The target is a bacterial thioredoxin-dependent peroxiredoxin.

Target sequence: MSEPPVLPDFELPATGNQRFRLSAFKGHPFVLYFYPKDNTPGCTDQGMQFRDLHKEFTKLKVAVFGVSRDSVAAHEKFKAKFGFPFELLSDEDEEICQGFAVIKMKNMYGKKVRGIERSTFVIDRTGRIAREWRGVKVPGHAQEVLDFVKSAGL

Starting minibinder sequence: QEKEFSPEQRAERAAVMQQFQDAFDKNKPDYIRLAKERGLSDEEIAGILKLFIYQSSDPSVEAFEALLNEVLN

Nothing here was measured in the lab: all structures and effects on binding are a model's predictions.

## Design 1: R13->A + Q55->N

With R13->A + Q55->N in place, the binder is predicted to fall far short of the starting sequence, our first template. R13, in the binder's first helix, forms salt bridges with target D45 and D52 and lies against M48 and Q49. Binder Q55 only grazes target K37 and T40. The variant cannot be placed reliably on the target. Losing arginine's charge and reach is the likelier cause, though the two substitutions are not separated here.

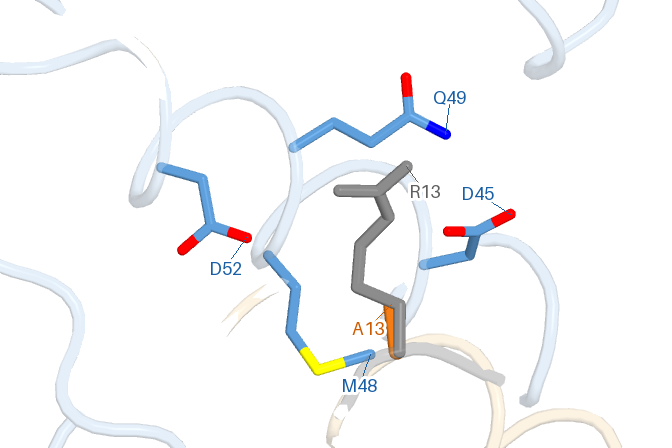
R13->A overlaid on the template's pose, with the old side chain in gray, the new one in orange, and target D45, M48, Q49 and D52 in blue. The close-ups each come from a single predicted structure, whose polar contacts are dashed; the text counts only contacts that most of the models share.

## Design 2: K3->E + Q55->R

Here's what K3->E + Q55->R does to this binder: it sharply lowers predicted affinity. Binder K3, in the opening loop, just brushes target Q143, and binder Q55, in the second helix, is similarly peripheral. One substitution reverses a charge and the other adds a long, positive side chain. No dependable complex emerges, and those faint original contacts don't explain why.

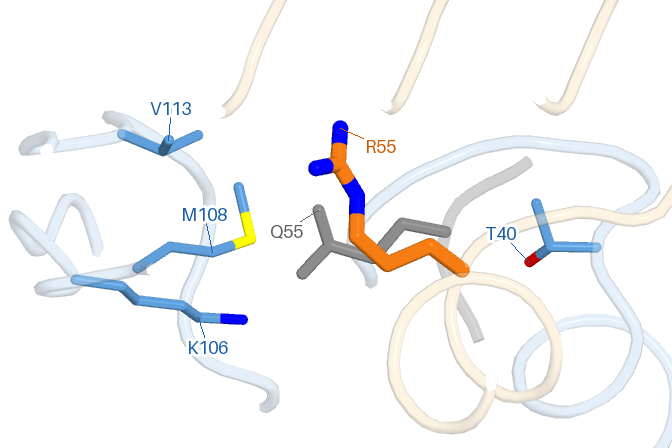
Q55->R overlaid on the template's pose, with target T40, K106, M108 and V113.

## Design 3: N73->E

N73->E appears inconsequential for predicted binding. The binder's last residue makes only glancing contact with target K111, both before and after. Glutamate could in principle pair with that lysine, but no salt bridge forms, perhaps because a chain end is loosely held. The template keeps N73.

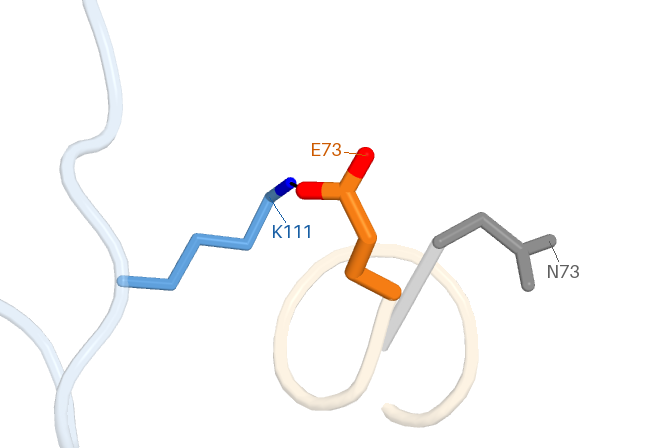
N73->E beside target K111.

## Design 4: E12->G

It would seem that E12->G leaves modelled affinity for the target much lower. In the template, E12 on the first helix forms a salt bridge with target R51, despite sitting near the negative charge of target D52. Glycine leaves the binder without a well-defined placement. It removes the charge pair and also tends to destabilize helices, so either effect could contribute.

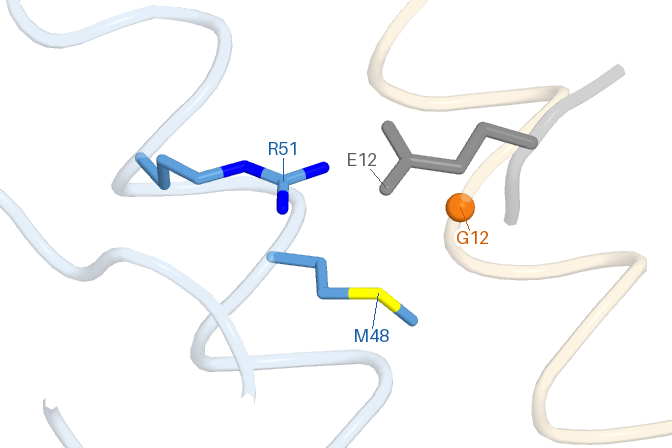
E12->G overlaid on the template's pose, with target M48 and R51.

## Design 5: F5->Y

The F5->Y variant shows essentially unchanged binding in the prediction. Binder F5, in the opening loop, rests against target Q49, D52 and L53. Tyrosine keeps these contacts and adds a hydrogen bond to the Q49 backbone.

Elsewhere, binder E2 gains a hydrogen bond to the backbone of target G140, and binder E4 meets target L146. However, binder R13 loses its salt bridge to target D45, and binder F20 loses contact with target N39. The gains and losses may cancel, and F5 stays.

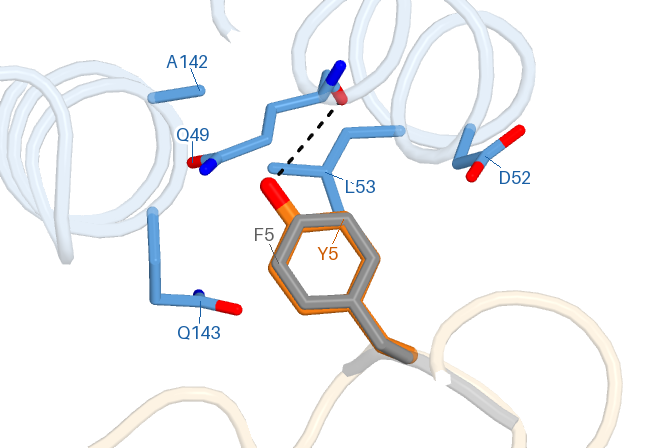
F5->Y among target Q49, D52, L53, A142 and Q143.

## Design 6: G47->E

The expected effect of G47->E is that binding gets neither stronger nor weaker. G47, in the binder's second helix, sits at the fringe of target Y109. Glutamate also reaches toward target M108 but only skims both residues. There seems to be room for a side chain here with little for it to grip, and the substitution is not kept.

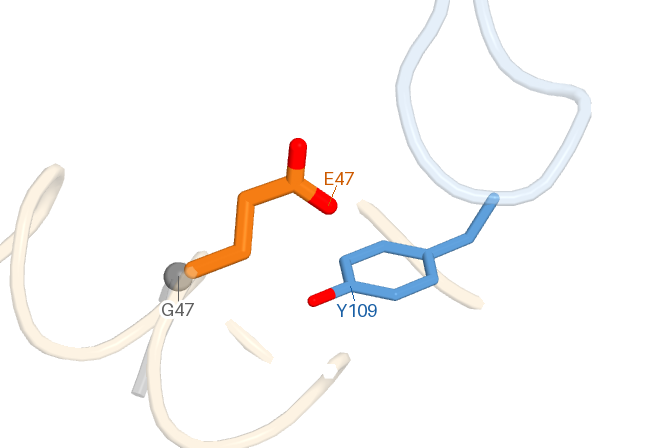
G47->E beside target Y109.

## Design 7: K3->H + F20->D

With K3->H + F20->D in place, the binder is computed to underperform the template by a wide margin. While K3 is at the edge of the interface, F20 on the binder's first helix covers target N39, T40, P41 and T44. The variant has no trustworthy bound arrangement. Aspartate is small and costly to bury, making it a plausible culprit, though K3->H may contribute.

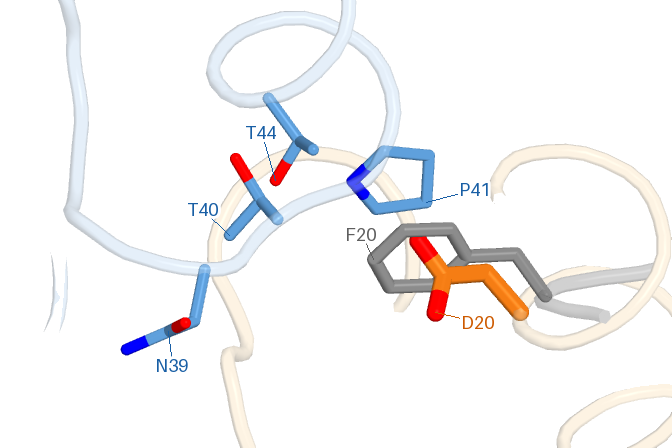
F20->D with target N39, T40, P41 and T44.

## Design 8: E2->H + F20->W

What E2->H + F20->W does to this binder is greatly reduce its predicted affinity. Binder E2, in the opening loop, hardly meets target Q143, which again points toward position 20. Tryptophan is still aromatic, yet the model finds no convincing complex. Its larger ring system may not fit against target P41 and its neighbors, although this pair cannot establish that.

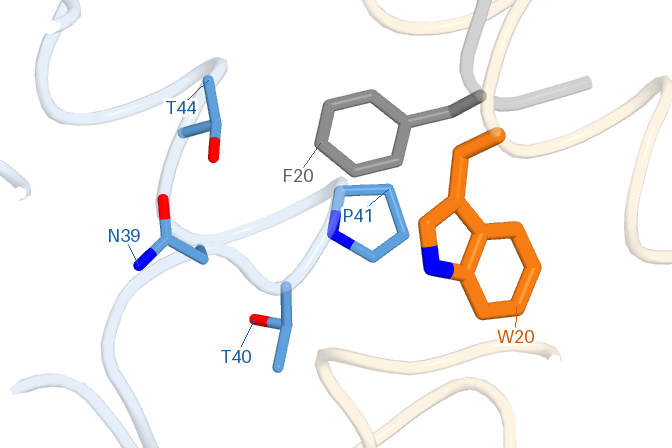
F20->W with target N39, T40, P41 and T44.

## Design 9: E12->K

E12->K appears highly detrimental to modelled binding. Lysine removes the binder's like-charge pairing with target D52, but it replaces the salt bridge to target R51 with a potential repulsion. As with glycine, the binder's placement becomes uncertain. Since lysine is comfortable in helices, the two results together suggest that the lost acidic side chain matters, beyond any loosening of the helix.

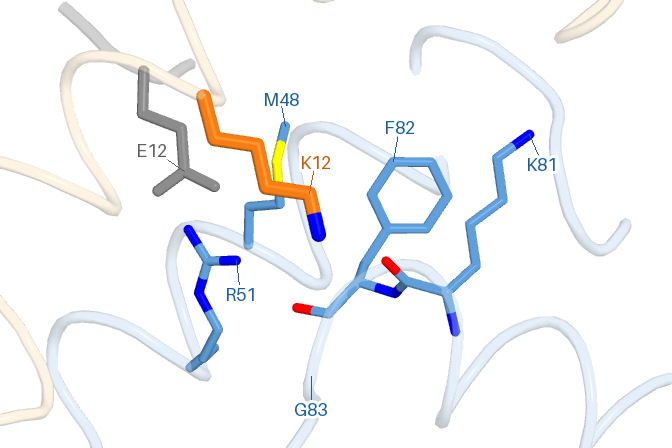
E12->K overlaid on the template's pose, with target M48, R51, K81, F82 and G83.

## Design 10: I53->F + V71->L

It would seem that I53->F + V71->L leaves predicted affinity higher. On the binder's second helix, I53 scarcely reaches target P41, whereas phenylalanine settles against it. On the third helix, V71 contacts target M108, Y109 and K111, and leucine retains Y109 and K111.

Aromatic rings often pair well with proline, so the new P41 contact is an attractive explanation, but neither substitution is tested alone. Both go into the new template.

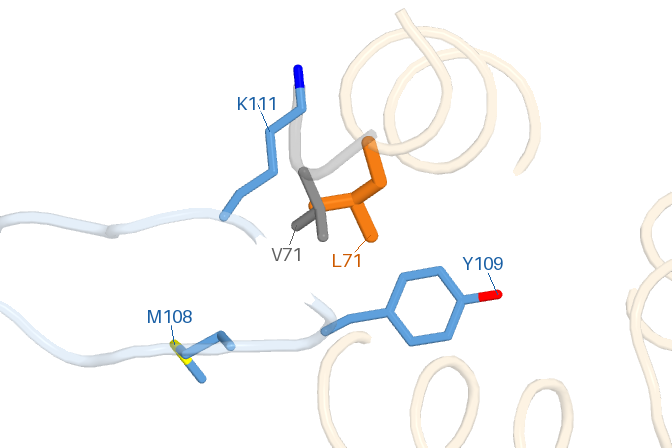
V71->L with target M108, Y109 and K111.

## Design 11: F20->Q + E44->V

The F20->Q + E44->V variant shows far poorer computed binding than the new template. Glutamine puts a flexible, polar group where the binder's ring covered the patch around target P41. Valine, a weak helix former, replaces a second-helix glutamate that leans on target Y109. No reliable complex results, and either substitution could be involved, though the outcome echoes the earlier designs that lost F20.

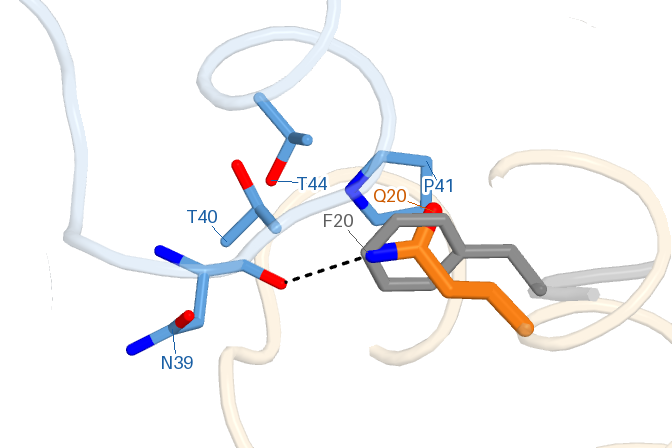
F20->Q with target N39, T40, P41 and T44.

## Design 12: E4->G

The predicted effect of E4->G is that binding gets stronger. Binder E4, in the opening loop, contacts target L53 and Q143 and forms a salt bridge with K150, but it also lies near the target's negatively charged E56. Glycine gives up the bridge and keeps only a light touch on L53 and Q143. Relief from repulsion, or extra freedom for the loop, may outweigh those losses. G4 joins the template.

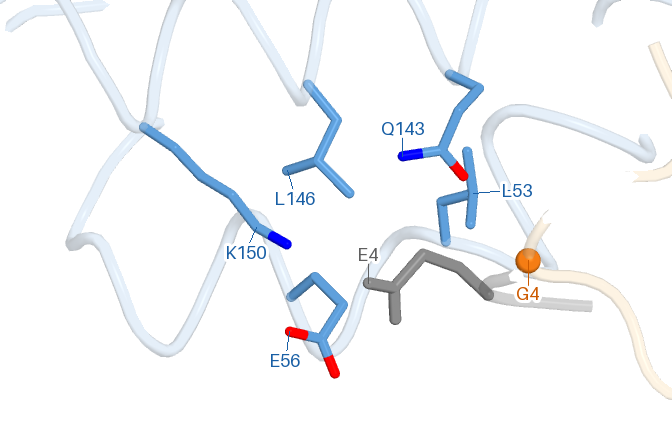
E4->G with target L53, E56, Q143, L146 and K150.

## Design 13: Y54->E

With Y54->E in place, the binder is predicted to outperform the template. This second-helix position trades a large aromatic side chain for an acidic one, yet both make only marginal contact with target T40 and P41. The contacts don't account for the gain. E54 is carried forward.

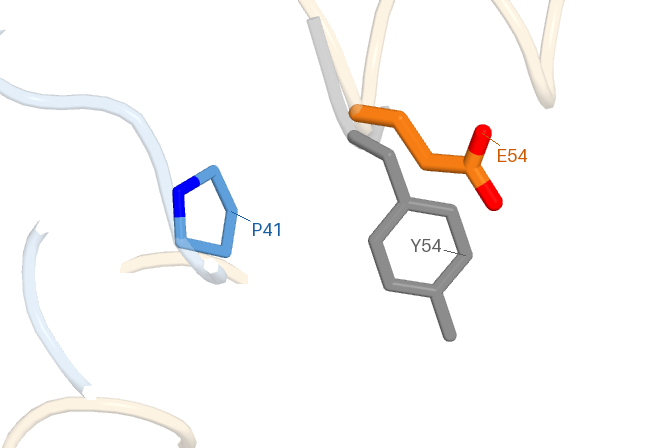
Y54->E beside target P41.

## Design 14: F20->S

Here's what F20->S does in the model: it lowers affinity steeply. Serine still contacts target P41 but loses N39, T40 and T44, and a new contact between binder E70 and target K111 does not compensate. This time position 20 changes alone, giving the clearest evidence that phenylalanine matters, probably because its ring spans the whole patch.

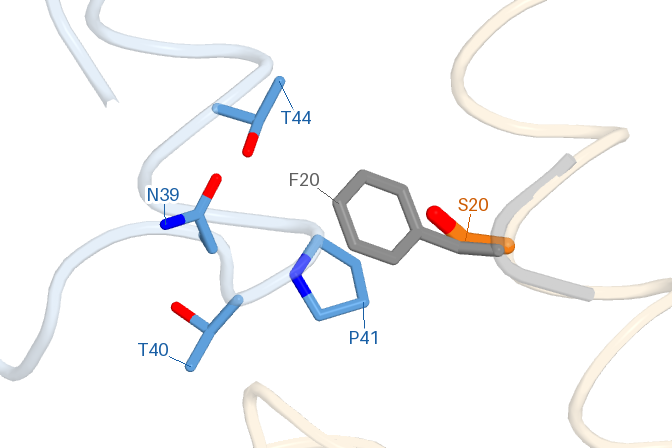
F20->S with target N39, T40, P41 and T44.

## Design 15: I48->L

I48->L appears to make little difference to predicted binding. At this position in the binder's second helix, both residues nestle against target Y109 and hydrogen-bond to it through their backbone. A similarly sized hydrophobic side chain seems to do the same job, and the template retains I48.

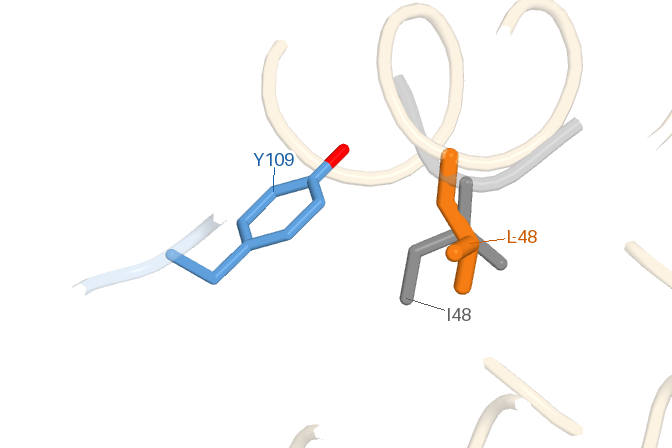
I48->L beside target Y109.

## Design 16: E44->Y

It would seem that E44->Y leaves computed affinity about where it was. In the current template, E44 only grazes target Y109. Tyrosine makes closer contact and adds a hydrogen bond to the Y109 backbone. That bond may simply replace one with water, which would explain the lack of benefit. The template is unchanged.

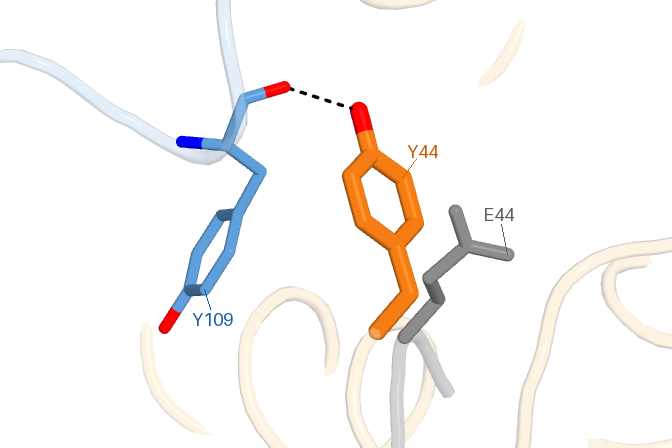
E44->Y beside target Y109.

## Design 17: R13->S

The R13->S variant shows much poorer predicted binding. In this template, R13 forms a salt bridge with target D45 and stretches along M48 and Q49. Serine is short and uncharged, and the model no longer settles on a clear binding mode. With no accompanying substitution, this supports the suspicion from design 1 that the binder depends on this arginine.

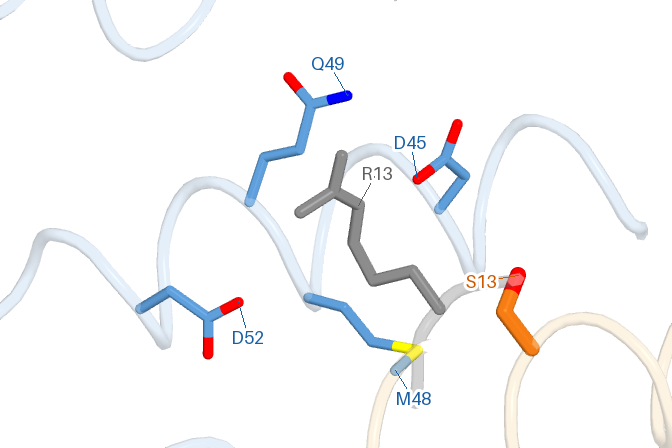
R13->S overlaid on the template's pose, with target D45, M48, Q49 and D52.

## Design 18: E44->L

The expected effect of E44->L is that binding holds steady. Leucine sits more snugly against target Y109 than the binder's glutamate does. As with tyrosine, the added contact brings no clear advantage, suggesting that closer packing here is worth little. E44 stays.

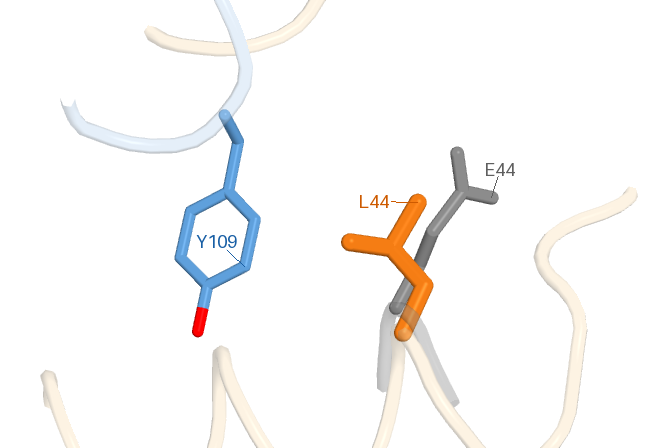
E44->L beside target Y109.

## The best design and what the target wants

The best overall is design 13, which carries E4->G + I53->F + Y54->E + V71->L. It has a confidently modelled interface and is predicted to bind far better than the starting sequence.

Final sequence: QEKGFSPEQRAERAAVMQQFQDAFDKNKPDYIRLAKERGLSDEEIAGILKLFFEQSSDPSVEAFEALLNELLN

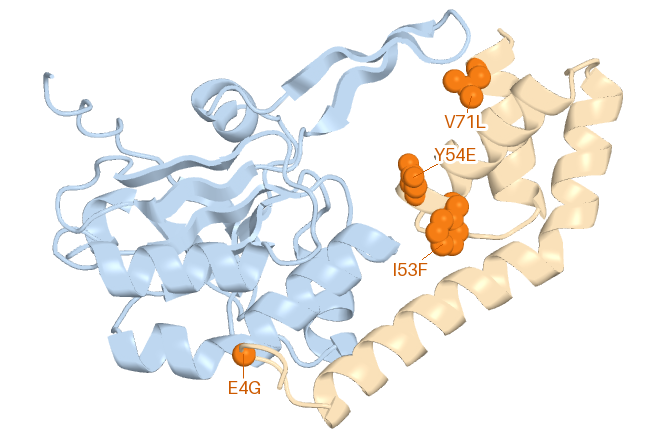
The whole final complex, with the target in pale blue, the binder in pale orange and the side chains that differ from the start as orange spheres.

The predictions favor a binder anchored by its first helix. They call for glutamate at binder position 12 facing target R51, arginine at 13 facing target D45, and phenylalanine at 20 across target N39, T40, P41 and T44. Between these, binder V16 contacts target M48 and F82, and binder M17 contacts target P41, T44 and D45, though neither is varied here.

Around that core, the predictions favor glycine at binder position 4, glutamate at 54, and the combination of phenylalanine at 53, against target P41, with leucine at 71. Binder position 5 accepts phenylalanine or tyrosine, and 48 accepts isoleucine or leucine against target Y109. The substitutions tried alone at binder positions 44, 47 and 73 are tolerated but add little.

The changes to avoid are removing or reversing the binder's charge at 12, swapping R13 for a small neutral residue, and shrinking F20. Charged, polar and bulkier replacements for F20 also fare badly in paired substitutions, as does K3->E + Q55->R. Extra contacts alone are a poor guide: new hydrogen bonds at binder positions 5 and 44 bring no predicted gain, while position 4 does better after giving up a salt bridge.